Nanobody variants against a DUF3846 domain-containing protein from Micrococcaceae

Target sequence: MQAAIIPADRTQPIRFEEITPDLETLQSLAGGDIQLVGLRPYSMNMYLNENGKLEALPANPRATVLCHWSEAIRADDFICGDAIILGPIDDDGEETGLRDVQVDWLRRFEAENSAPAATEQQ

Starting nanobody (VHH), numbered sequentially along the chain: EVQLVESGGGLVQPGRSLTLSCAASGFTVDDYFMGWYRQAPGKQRELVAAIDGDLTFYADSVKGRFTISRDNAKNSIYLQMNSLRPEDTALYYCAAFATRKKGFQYWGQGTQVTVSS

Computed backbone of the complex, before any changes:
């Protein structure tokens, strides 16, 4: 199913991959034991390392912004490590992949984060 | 010692503009995820705008009206607020989040913006 990977390393773009959302795959992508955070306004779920702060993983600004806008975490909290985005859990409790509308939304989210105008006047 | 000092808040009429400033010391603003958050009475603190390297982020409620910027020479970030509305009334905070170190976040004391007739 379609997933988005948001690396903590902001020099790397958001990438989209087909994955099998089993525990081992999600743990490998997150770099440890996982927790789920719901991004309800966007009909998406985020998986991340549940011990990311304890393991001193780097902060993930893009994931943090998504969680803050979703009110999924407090404004004085933040996300560490790589984040994996999937669609909502279905009525049977199964993972779902990102649909085209969610992929398009994430692509716009990344594109709208164009370089600040460190626009010194020209 | 890390410090963030906000300035530029005040009482203004709807439709007017303000510029908020956040002067940082103890770190380089270009190296941090930094942002402006606001808290209206009875509400949770919300992210308004953020800057991280070459990336900027804006809440939908302020897109097209607010602009975040960074001046590395002055080690400062700014929030230009145009077309202010009464719902923009809040205490505005500057924040910095360490991208390379676990658990470090810094907040200013806040600057009040009040938009009223």
């Amino acid at each position: 199913m379609q997933a988005a990977i948001i690396p903590a390393d902001r020099t790397q773009p958001i990438r989209f991959e087909e994955i099998t959302p089993d525990l081992e795959t999600l743990q490998s992508l997150a770099g440890g034991d996982i927790q789920l955070v719901g991004l309800r306004p966007y009909s998406m779920n985020m998986y991340l390392n549940e011990n990311g702060k304890l393991e001193a993983l780097p902060a993930n600004p893009r994931a943090t912004v998504l969680c803050h806008w979703s009110e999924a975490i407090r404004a004085d909290d933040f996300i560490c490590g790589d984040a994996i985005i999937l669609g909502p859990i279905d009525d049977d409790g199964e993972e779902t992949g990102l649909r085209d509308v969610q992929v398009d939304w994430l692509r716009r989210f990344e594109a709208e984060n164009s370089a600040p105008a460190a626009t010194e006047q020209q | 010692e890390v410090q963030l000092v906000e300035s530029g808040g005040g009482l203004v009429q709807p439709g007017r503009s303000l510029t908020l400033s956040c002067a940082a010391s103890g770190f380089t603003v270009d190296d941090y995820f930094m942002g402006w958050y606001r808290q209206a009475p009875g509400k949770q603190r919300e992210l308004v705008a953020a800057i991280d390297g070459d990336l900027t982020f804006y809440a939908d409620s302020v897109k097209g009206r607010f602009t975040i910027s960074r001046d590395n020479a002055k080690n400062s970030i700014y929030l230009q607020m145009n077309s202010l509305r009464p719902e923009d009334t809040a205490l505005y905070y500057c924040a910095a989040f360490a991208t390379r170190k676990k658990g470090f976040q810094y907040w200013g004391q806040g600057t009040q913006v009040t938009v009223s007739s």

All structures and outcomes here are computed predictions, and none has been checked by experiment.

1. The mutation F97->L replaces a CDR3 phenylalanine that rests on target loop residue F78. The variant ranks far higher than the start and becomes the template. L97 keeps F78 and also reaches target A59, while binder T99 settles against target P61 and gives up its backbone hydrogen bond to A59. Binder Q105 moves its hydrogen bond from the backbone of target D76 to A75 and gains contact with F78. The smaller, branched side chain probably fits better between the two target loops.

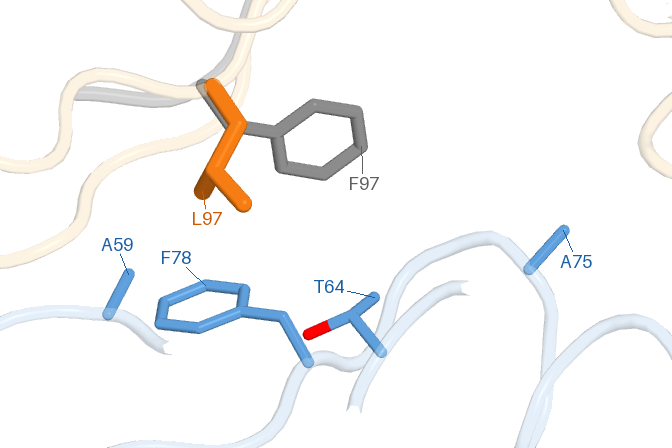
F97->L, with the old side chain in gray, the new one in orange, and target A59, T64, A75 and F78 in blue. Dashes in these pictures mark polar contacts in a single prediction; some don't hold up in repeat predictions, and the text doesn't count them.

2. D30->Y, A59->L and K101->G change one residue in each CDR. The old residues only graze the target, at R10, W69 and A56/L57 respectively. This variant comes out ahead in the prediction, and all three mutations are carried forward. Binder L59 now lies against target W69, Y30 makes no lasting contact, and G101 stays loosely near target A56 to P58. More hydrophobic cover for the tryptophan and a more flexible CDR3 are both plausible causes, which this variant cannot separate.

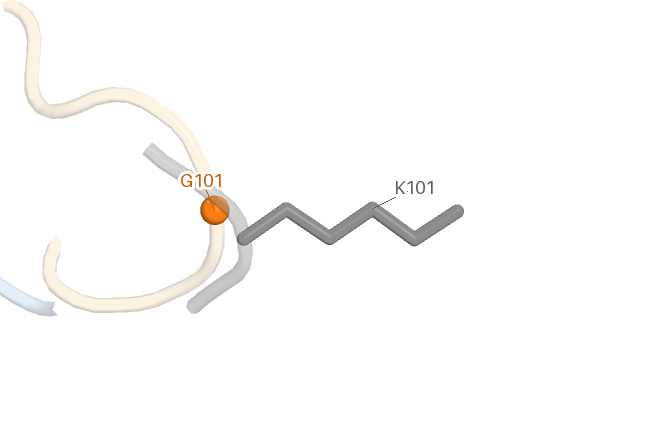
K101->G, with no target residue near enough to be drawn.

3. F104->I alters a CDR3 residue at the edge of target F78. The ranking is essentially unchanged, and the template is kept. I104 is just as peripheral, which suggests that the interface depends little on a ring here.

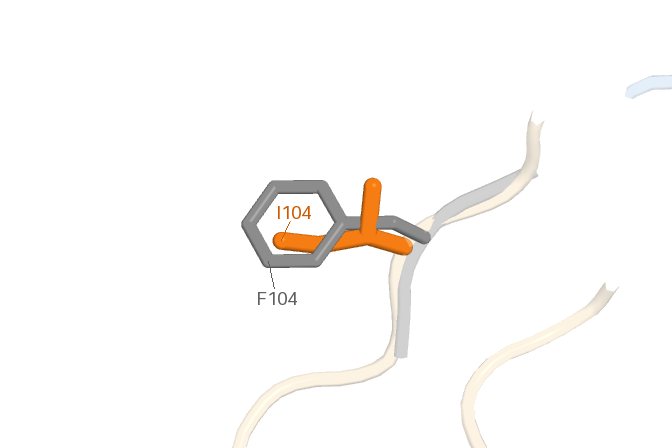
F104->I, with no target residue within drawing range.

4. L55->G, L97->K and T99->V are combined. In the template, L55 of CDR2 contacts target N113 and S114, L97 contacts target A59 and F78, and T99 contacts target A59 and P61. The set is predicted to diminish binding greatly. G55 and V99 make only glancing contacts, and K97 holds F78 but loses A59. Lost packing and a charge placed in a nonpolar site could both contribute.

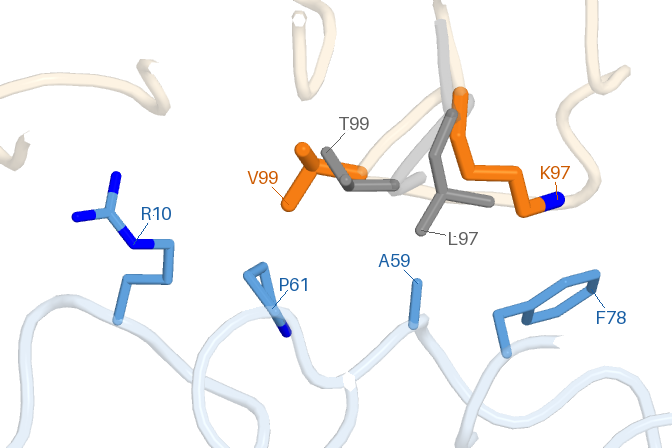
T99->V and L97->K beside target R10, A59, P61 and F78.

5. The next variant carries F57->L, G103->S and Q105->D. F57 of CDR2 sits among target helix residues R62, V65, W69, F109 and N113, and G103 skims target F78. Q105 hydrogen-bonds to the backbone of target A75 and leans on D76 and F78. The variant ranks far lower. No reliable binding pose emerges, so its contacts cannot be read. Removing the ring at 57 and placing a carboxylate near target D76 are possible causes.

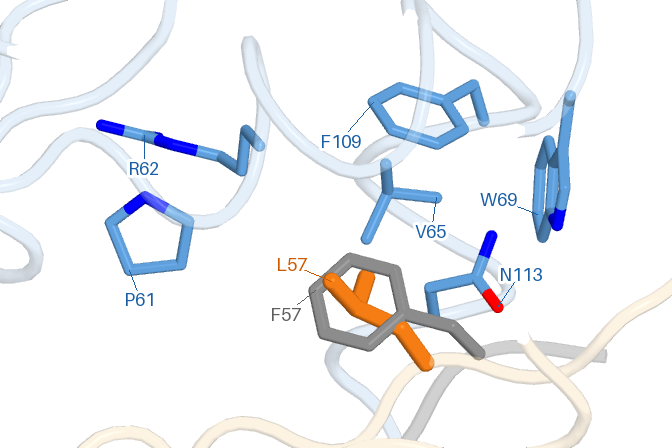
F57->L with target P61, R62, V65, W69, F109 and N113.

6. G53->D adds an acidic side chain at a CDR2 position that lightly brushes target R10. The variant comes out level with the template and is not retained. Despite the complementary charges, D53 forms no salt bridge with R10, and the contact remains marginal.

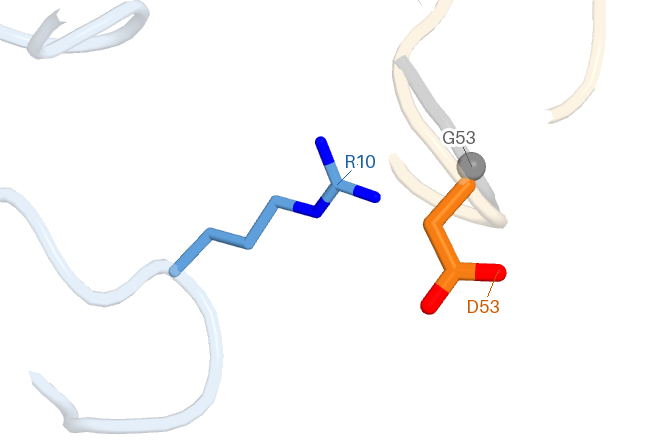
G53->D next to target R10.

7. F57->Y adds a hydroxyl to the binder ring surrounded by target R62, V65, W69, F109 and N113. Predicted binding is about the same, and the template keeps F57. Y57 touches the same residues, so the site appears to accept either ring without profiting from the polar group.

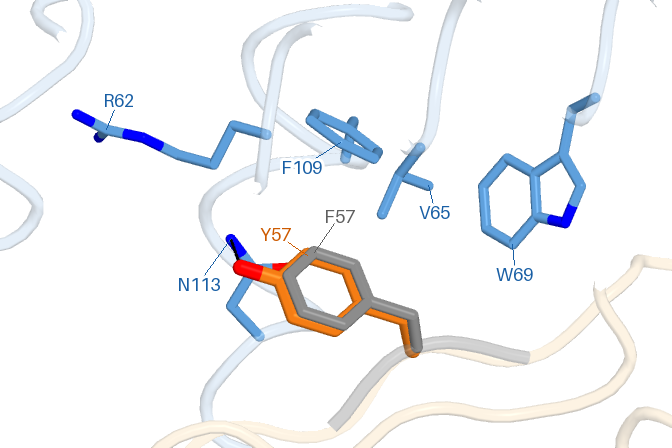
F57->Y among target R62, V65, W69, F109 and N113.

8. F57->A cuts the same side chain, which spans the target helices around V65 and F109, back to a methyl group. This variant comes out behind in the prediction. Binder A57 retains only target W69, although binder K102 picks up target A56 elsewhere. Alanine is probably too small to cover the largely hydrophobic surface that the ring occupies.

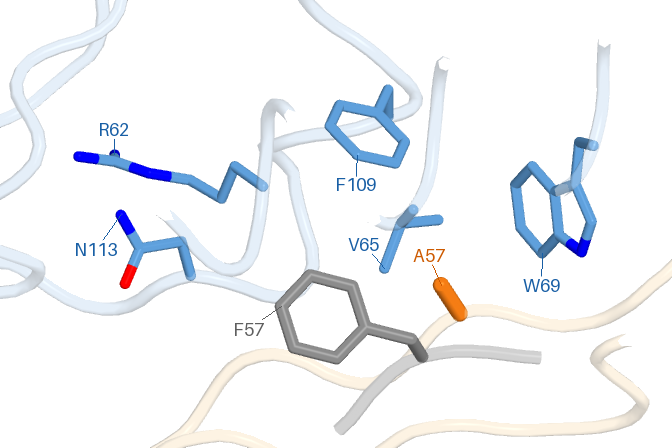
F57->A shown with target R62, V65, W69, F109 and N113.

9. F33->L, F57->L and Q105->T are made together. F33 of CDR1 covers target P61 and V65, F57 fills the helical site next to it, and Q105 engages target A75, D76 and F78. The variant ranks far lower, and its pose shifts. L33 loses V65, binder L57 trades target W69 for P61, and T105 hydrogen-bonds to the backbone of D76. Shrinking two neighbouring aromatic residues may unseat the binder, but no single mutation can be blamed.

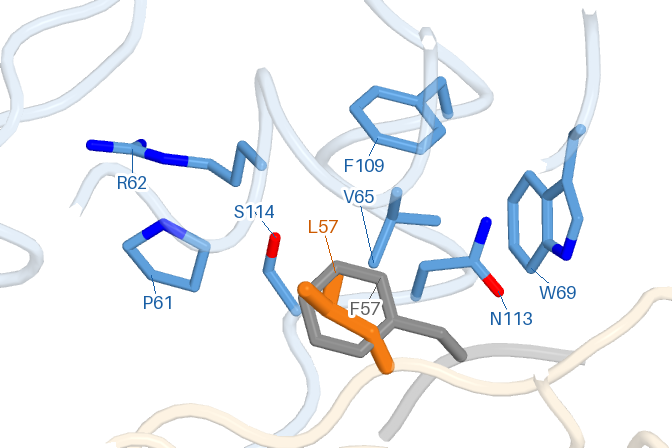
F57->L near target P61, R62, V65, W69, F109, N113 and S114.

10. L59->Y, T99->F and G101->F introduce three aromatic rings. Beforehand, binder L59 touches target W69, T99 touches target A59 and P61, and G101 lies lightly along target A56 to P58. Together the mutations are predicted to diminish binding. Y59 keeps W69 and F101 meets A56, but F99 leaves both former partners, and binder L97 also loses target A59. The added bulk may keep CDR3 from lying close to this target loop.

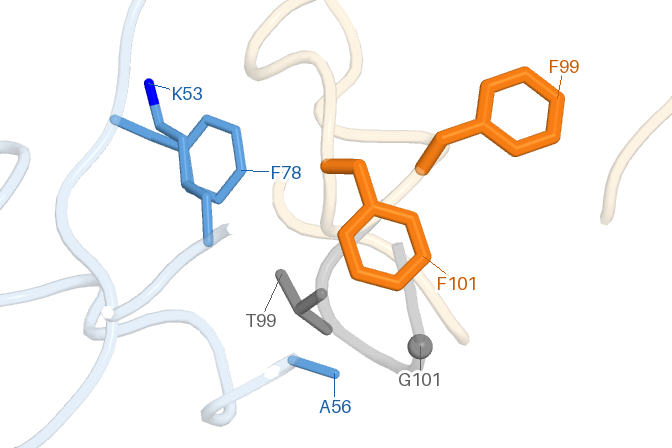
T99->F and G101->F with target K53, A56 and F78, the old binder overlaid on the new pose.

11. Q105->T, now alone, shortens the CDR3 residue that hydrogen-bonds to the backbone of target A75 and contacts D76 and F78. The variant ranks higher and becomes the template. T105 itself hardly meets the target, and the gains lie elsewhere in CDR3. Binder A98 rests on F78, T99 regains its backbone hydrogen bond with target A59, and R100 bonds to the backbone of target A56, although L97 loses A59. The shorter side chain seems to let CDR3 realign along the target loop.

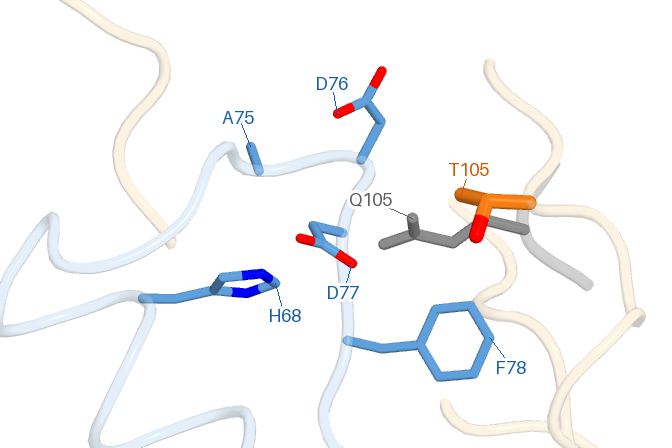
Q105->T with target H68, A75, D76, D77 and F78.

12. This variant combines D52->F, L55->N and G101->P. In the template, D52 of CDR2 forms a salt bridge with target R10 and touches P61, L55 contacts target R10 and N113, and G101 shares a backbone hydrogen bond with target L57. It comes out far behind in the prediction. F52 keeps the packing without the salt bridge, and N55 bonds to the backbone of target N113 and S114. The hydrogen bonds from binder positions 99, 100 and 101 all disappear. Both the lost charge pair and proline, which is rigid and lacks an amide hydrogen, are likely contributors.

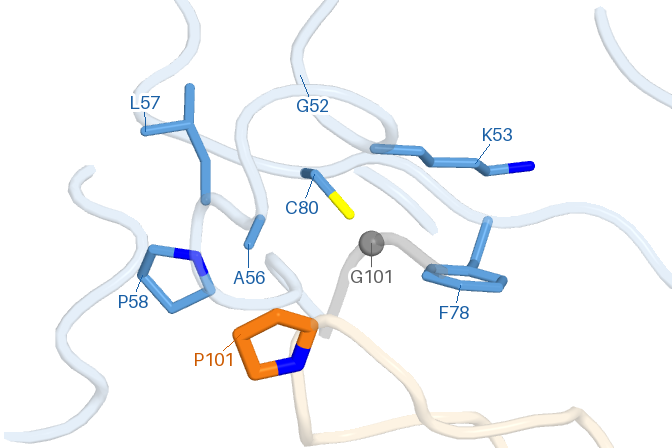
G101->P beside target G52, K53, A56, L57, P58, F78 and C80.

13. F33->L by itself replaces the CDR1 ring lying over target P61 and V65. The variant ranks lower. L33 reaches only P61, and binder R100 loses its hydrogen bond to target A56. The broader phenylalanine is probably needed to span both residues, which are about one helical turn apart.

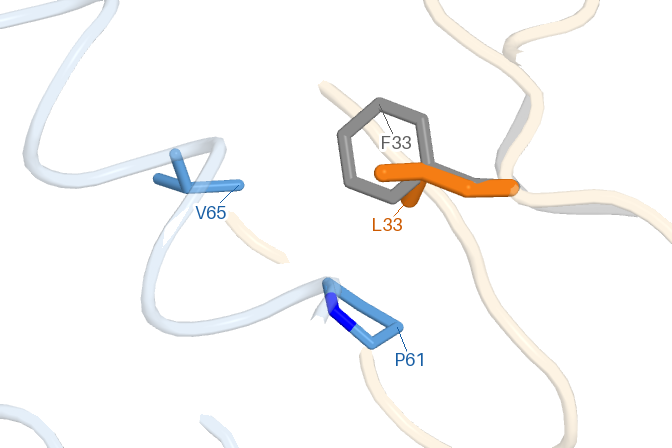
F33->L against target P61 and V65.

14. T56->I, F57->L and A98->G are applied at once. Binder T56 pairs its backbone with that of target N113, F57 occupies the helical site, and A98 touches target F78. The combination is predicted to diminish binding sharply. I56 loses the hydrogen bond, binder L57 loses target R62 and W69, and G98 has no stable contact. Binder T99 and R100 also lose their bonds to the target loop. CDR2 and CDR3 both appear to loosen, and the share of each mutation is unresolved.

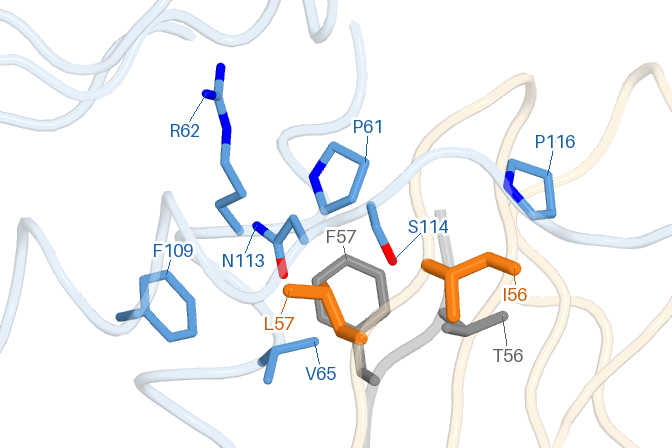
F57->L and T56->I with target P61, R62, V65, F109, N113, S114 and P116.

15. L59->A restores the starting residue at the CDR2 position that leans on target W69. The reversion comes out behind in the prediction. Alanine still touches W69, so the contacts alone do not explain the difference, though leucine presumably buries more of the indole ring. This supports a contribution from L59 in variant 2.

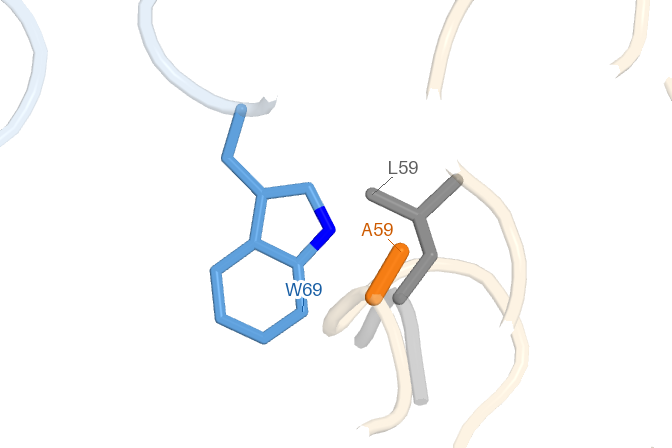
L59->A next to target W69.

16. G103->I places a branched side chain at a CDR3 position that only skims target F78. The variant ranks lower. I103 gains contacts with target K53, F78 and C80, but binder T99, R100 and G101 all lose their hydrogen bonds to the target backbone. The new packing apparently displaces CDR3 and is worth less than the bonds it costs.

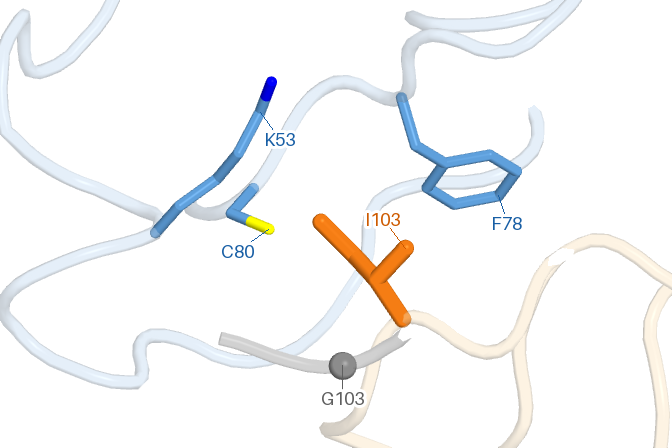
G103->I among target K53, F78 and C80.

17. L55->H puts a polar ring at the CDR2 position that contacts target R10 and N113. The ranking hardly moves, and the template keeps L55. H55 holds N113 and lets go of R10, which suggests that this particular contact with the arginine matters little.

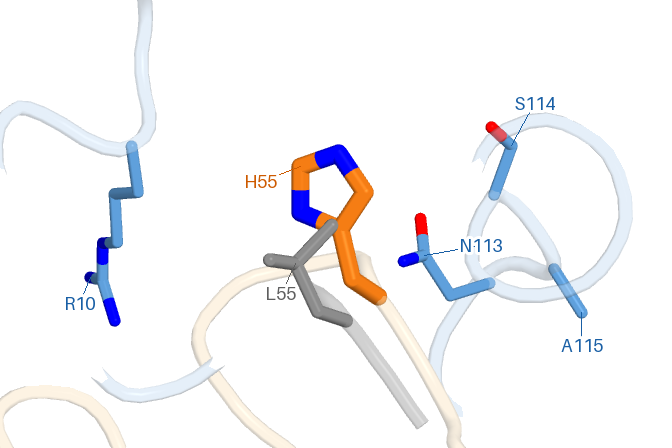
L55->H with target R10, N113, S114 and A115.

18. G101->V replaces the CDR3 glycine whose backbone hydrogen-bonds to target L57. This single mutation is predicted to diminish binding greatly. V101 has no persistent target contact, the bonds from binder T99 and R100 are lost, and binder K102 leaves target L54. The close fit probably requires a backbone shape or a clearance that glycine allows and valine does not. The variants containing F101 and P101 are consistent with this reading.

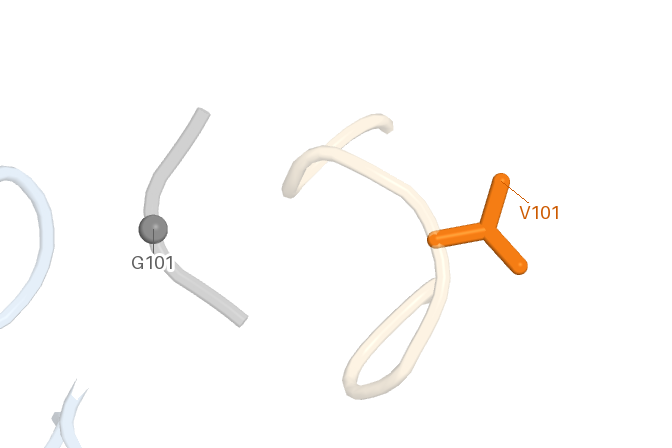
G101->V, with the old binder overlaid on the new pose and no target residue near enough to be drawn.

19. F57->L, R100->K and G103->S are combined. In the template, F57 fills the helical site, R100 bonds to the backbone of target A56, and G103 lies at the margin of target F78. The variant ranks far lower. Binder L57 and framework L47 both lose target W69, K100 makes no steady contact, and S103 stays marginal. Every variant containing F57->L falls far behind, which points to the lost ring, although that mutation is never tested alone.

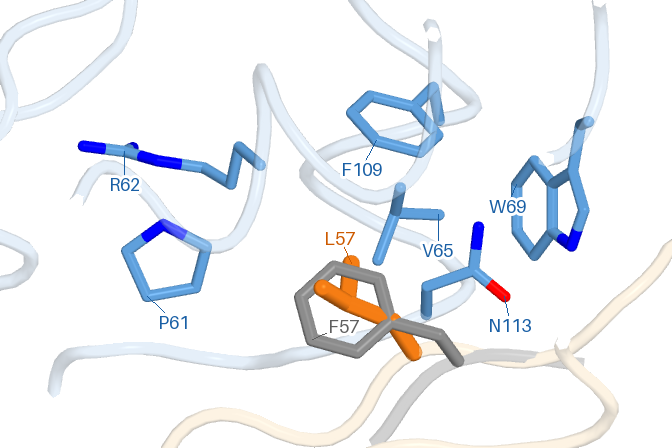
F57->L surrounded by target P61, R62, V65, W69, F109 and N113.

The best design overall is variant 11, which carries D30->Y, A59->L, F97->L, K101->G and Q105->T. It ranks far higher than the start, and its interface is predicted with confidence.

Final sequence: EVQLVESGGGLVQPGRSLTLSCAASGFTVYDYFMGWYRQAPGKQRELVAAIDGDLTFYLDSVKGRFTISRDNAKNSIYLQMNSLRPEDTALYYCAALATRGKGFTYWGQGTQVTVSS

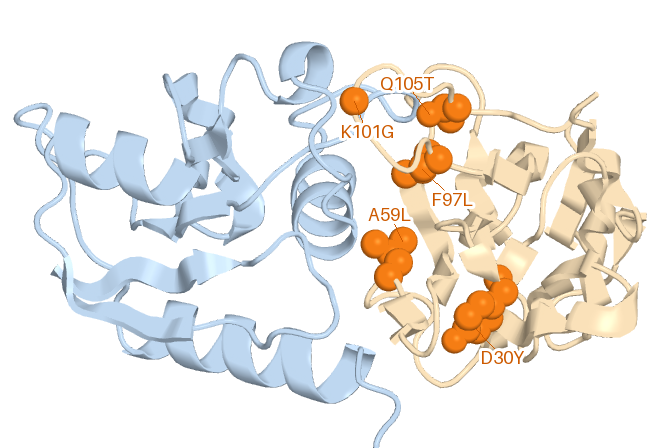
The whole final complex, with the target in pale blue, the binder in pale orange and the side chains that differ from the start as orange spheres.

On the target's helices, the predictions favor broad hydrophobic side chains. These are phenylalanine at binder position 33 over target P61 and V65, phenylalanine or tyrosine at 57 among target R62, V65, W69, F109 and N113, and leucine rather than alanine at 59 against target W69. Around them, the final model has framework Y37, L47 and W107 on the target surface from V65 to D76, and salt bridges from binder D52 and K63 to target R10 and E112. None of these supporting positions is tested alone.

Along the target stretch from L54 to A59, the predictions favor a CDR3 that lies close enough for binder residues 99 to 102 to hydrogen-bond to the target backbone. The preferred loop has leucine at 97, threonine at 105 and glycine at both 101 and 103. Binder positions 53, 55 and 104 tolerate the single mutations tried. The changes to avoid are smaller side chains at 33, 57 or 59 and bulky ones at 101 or 103, even where that bulk adds contacts of its own.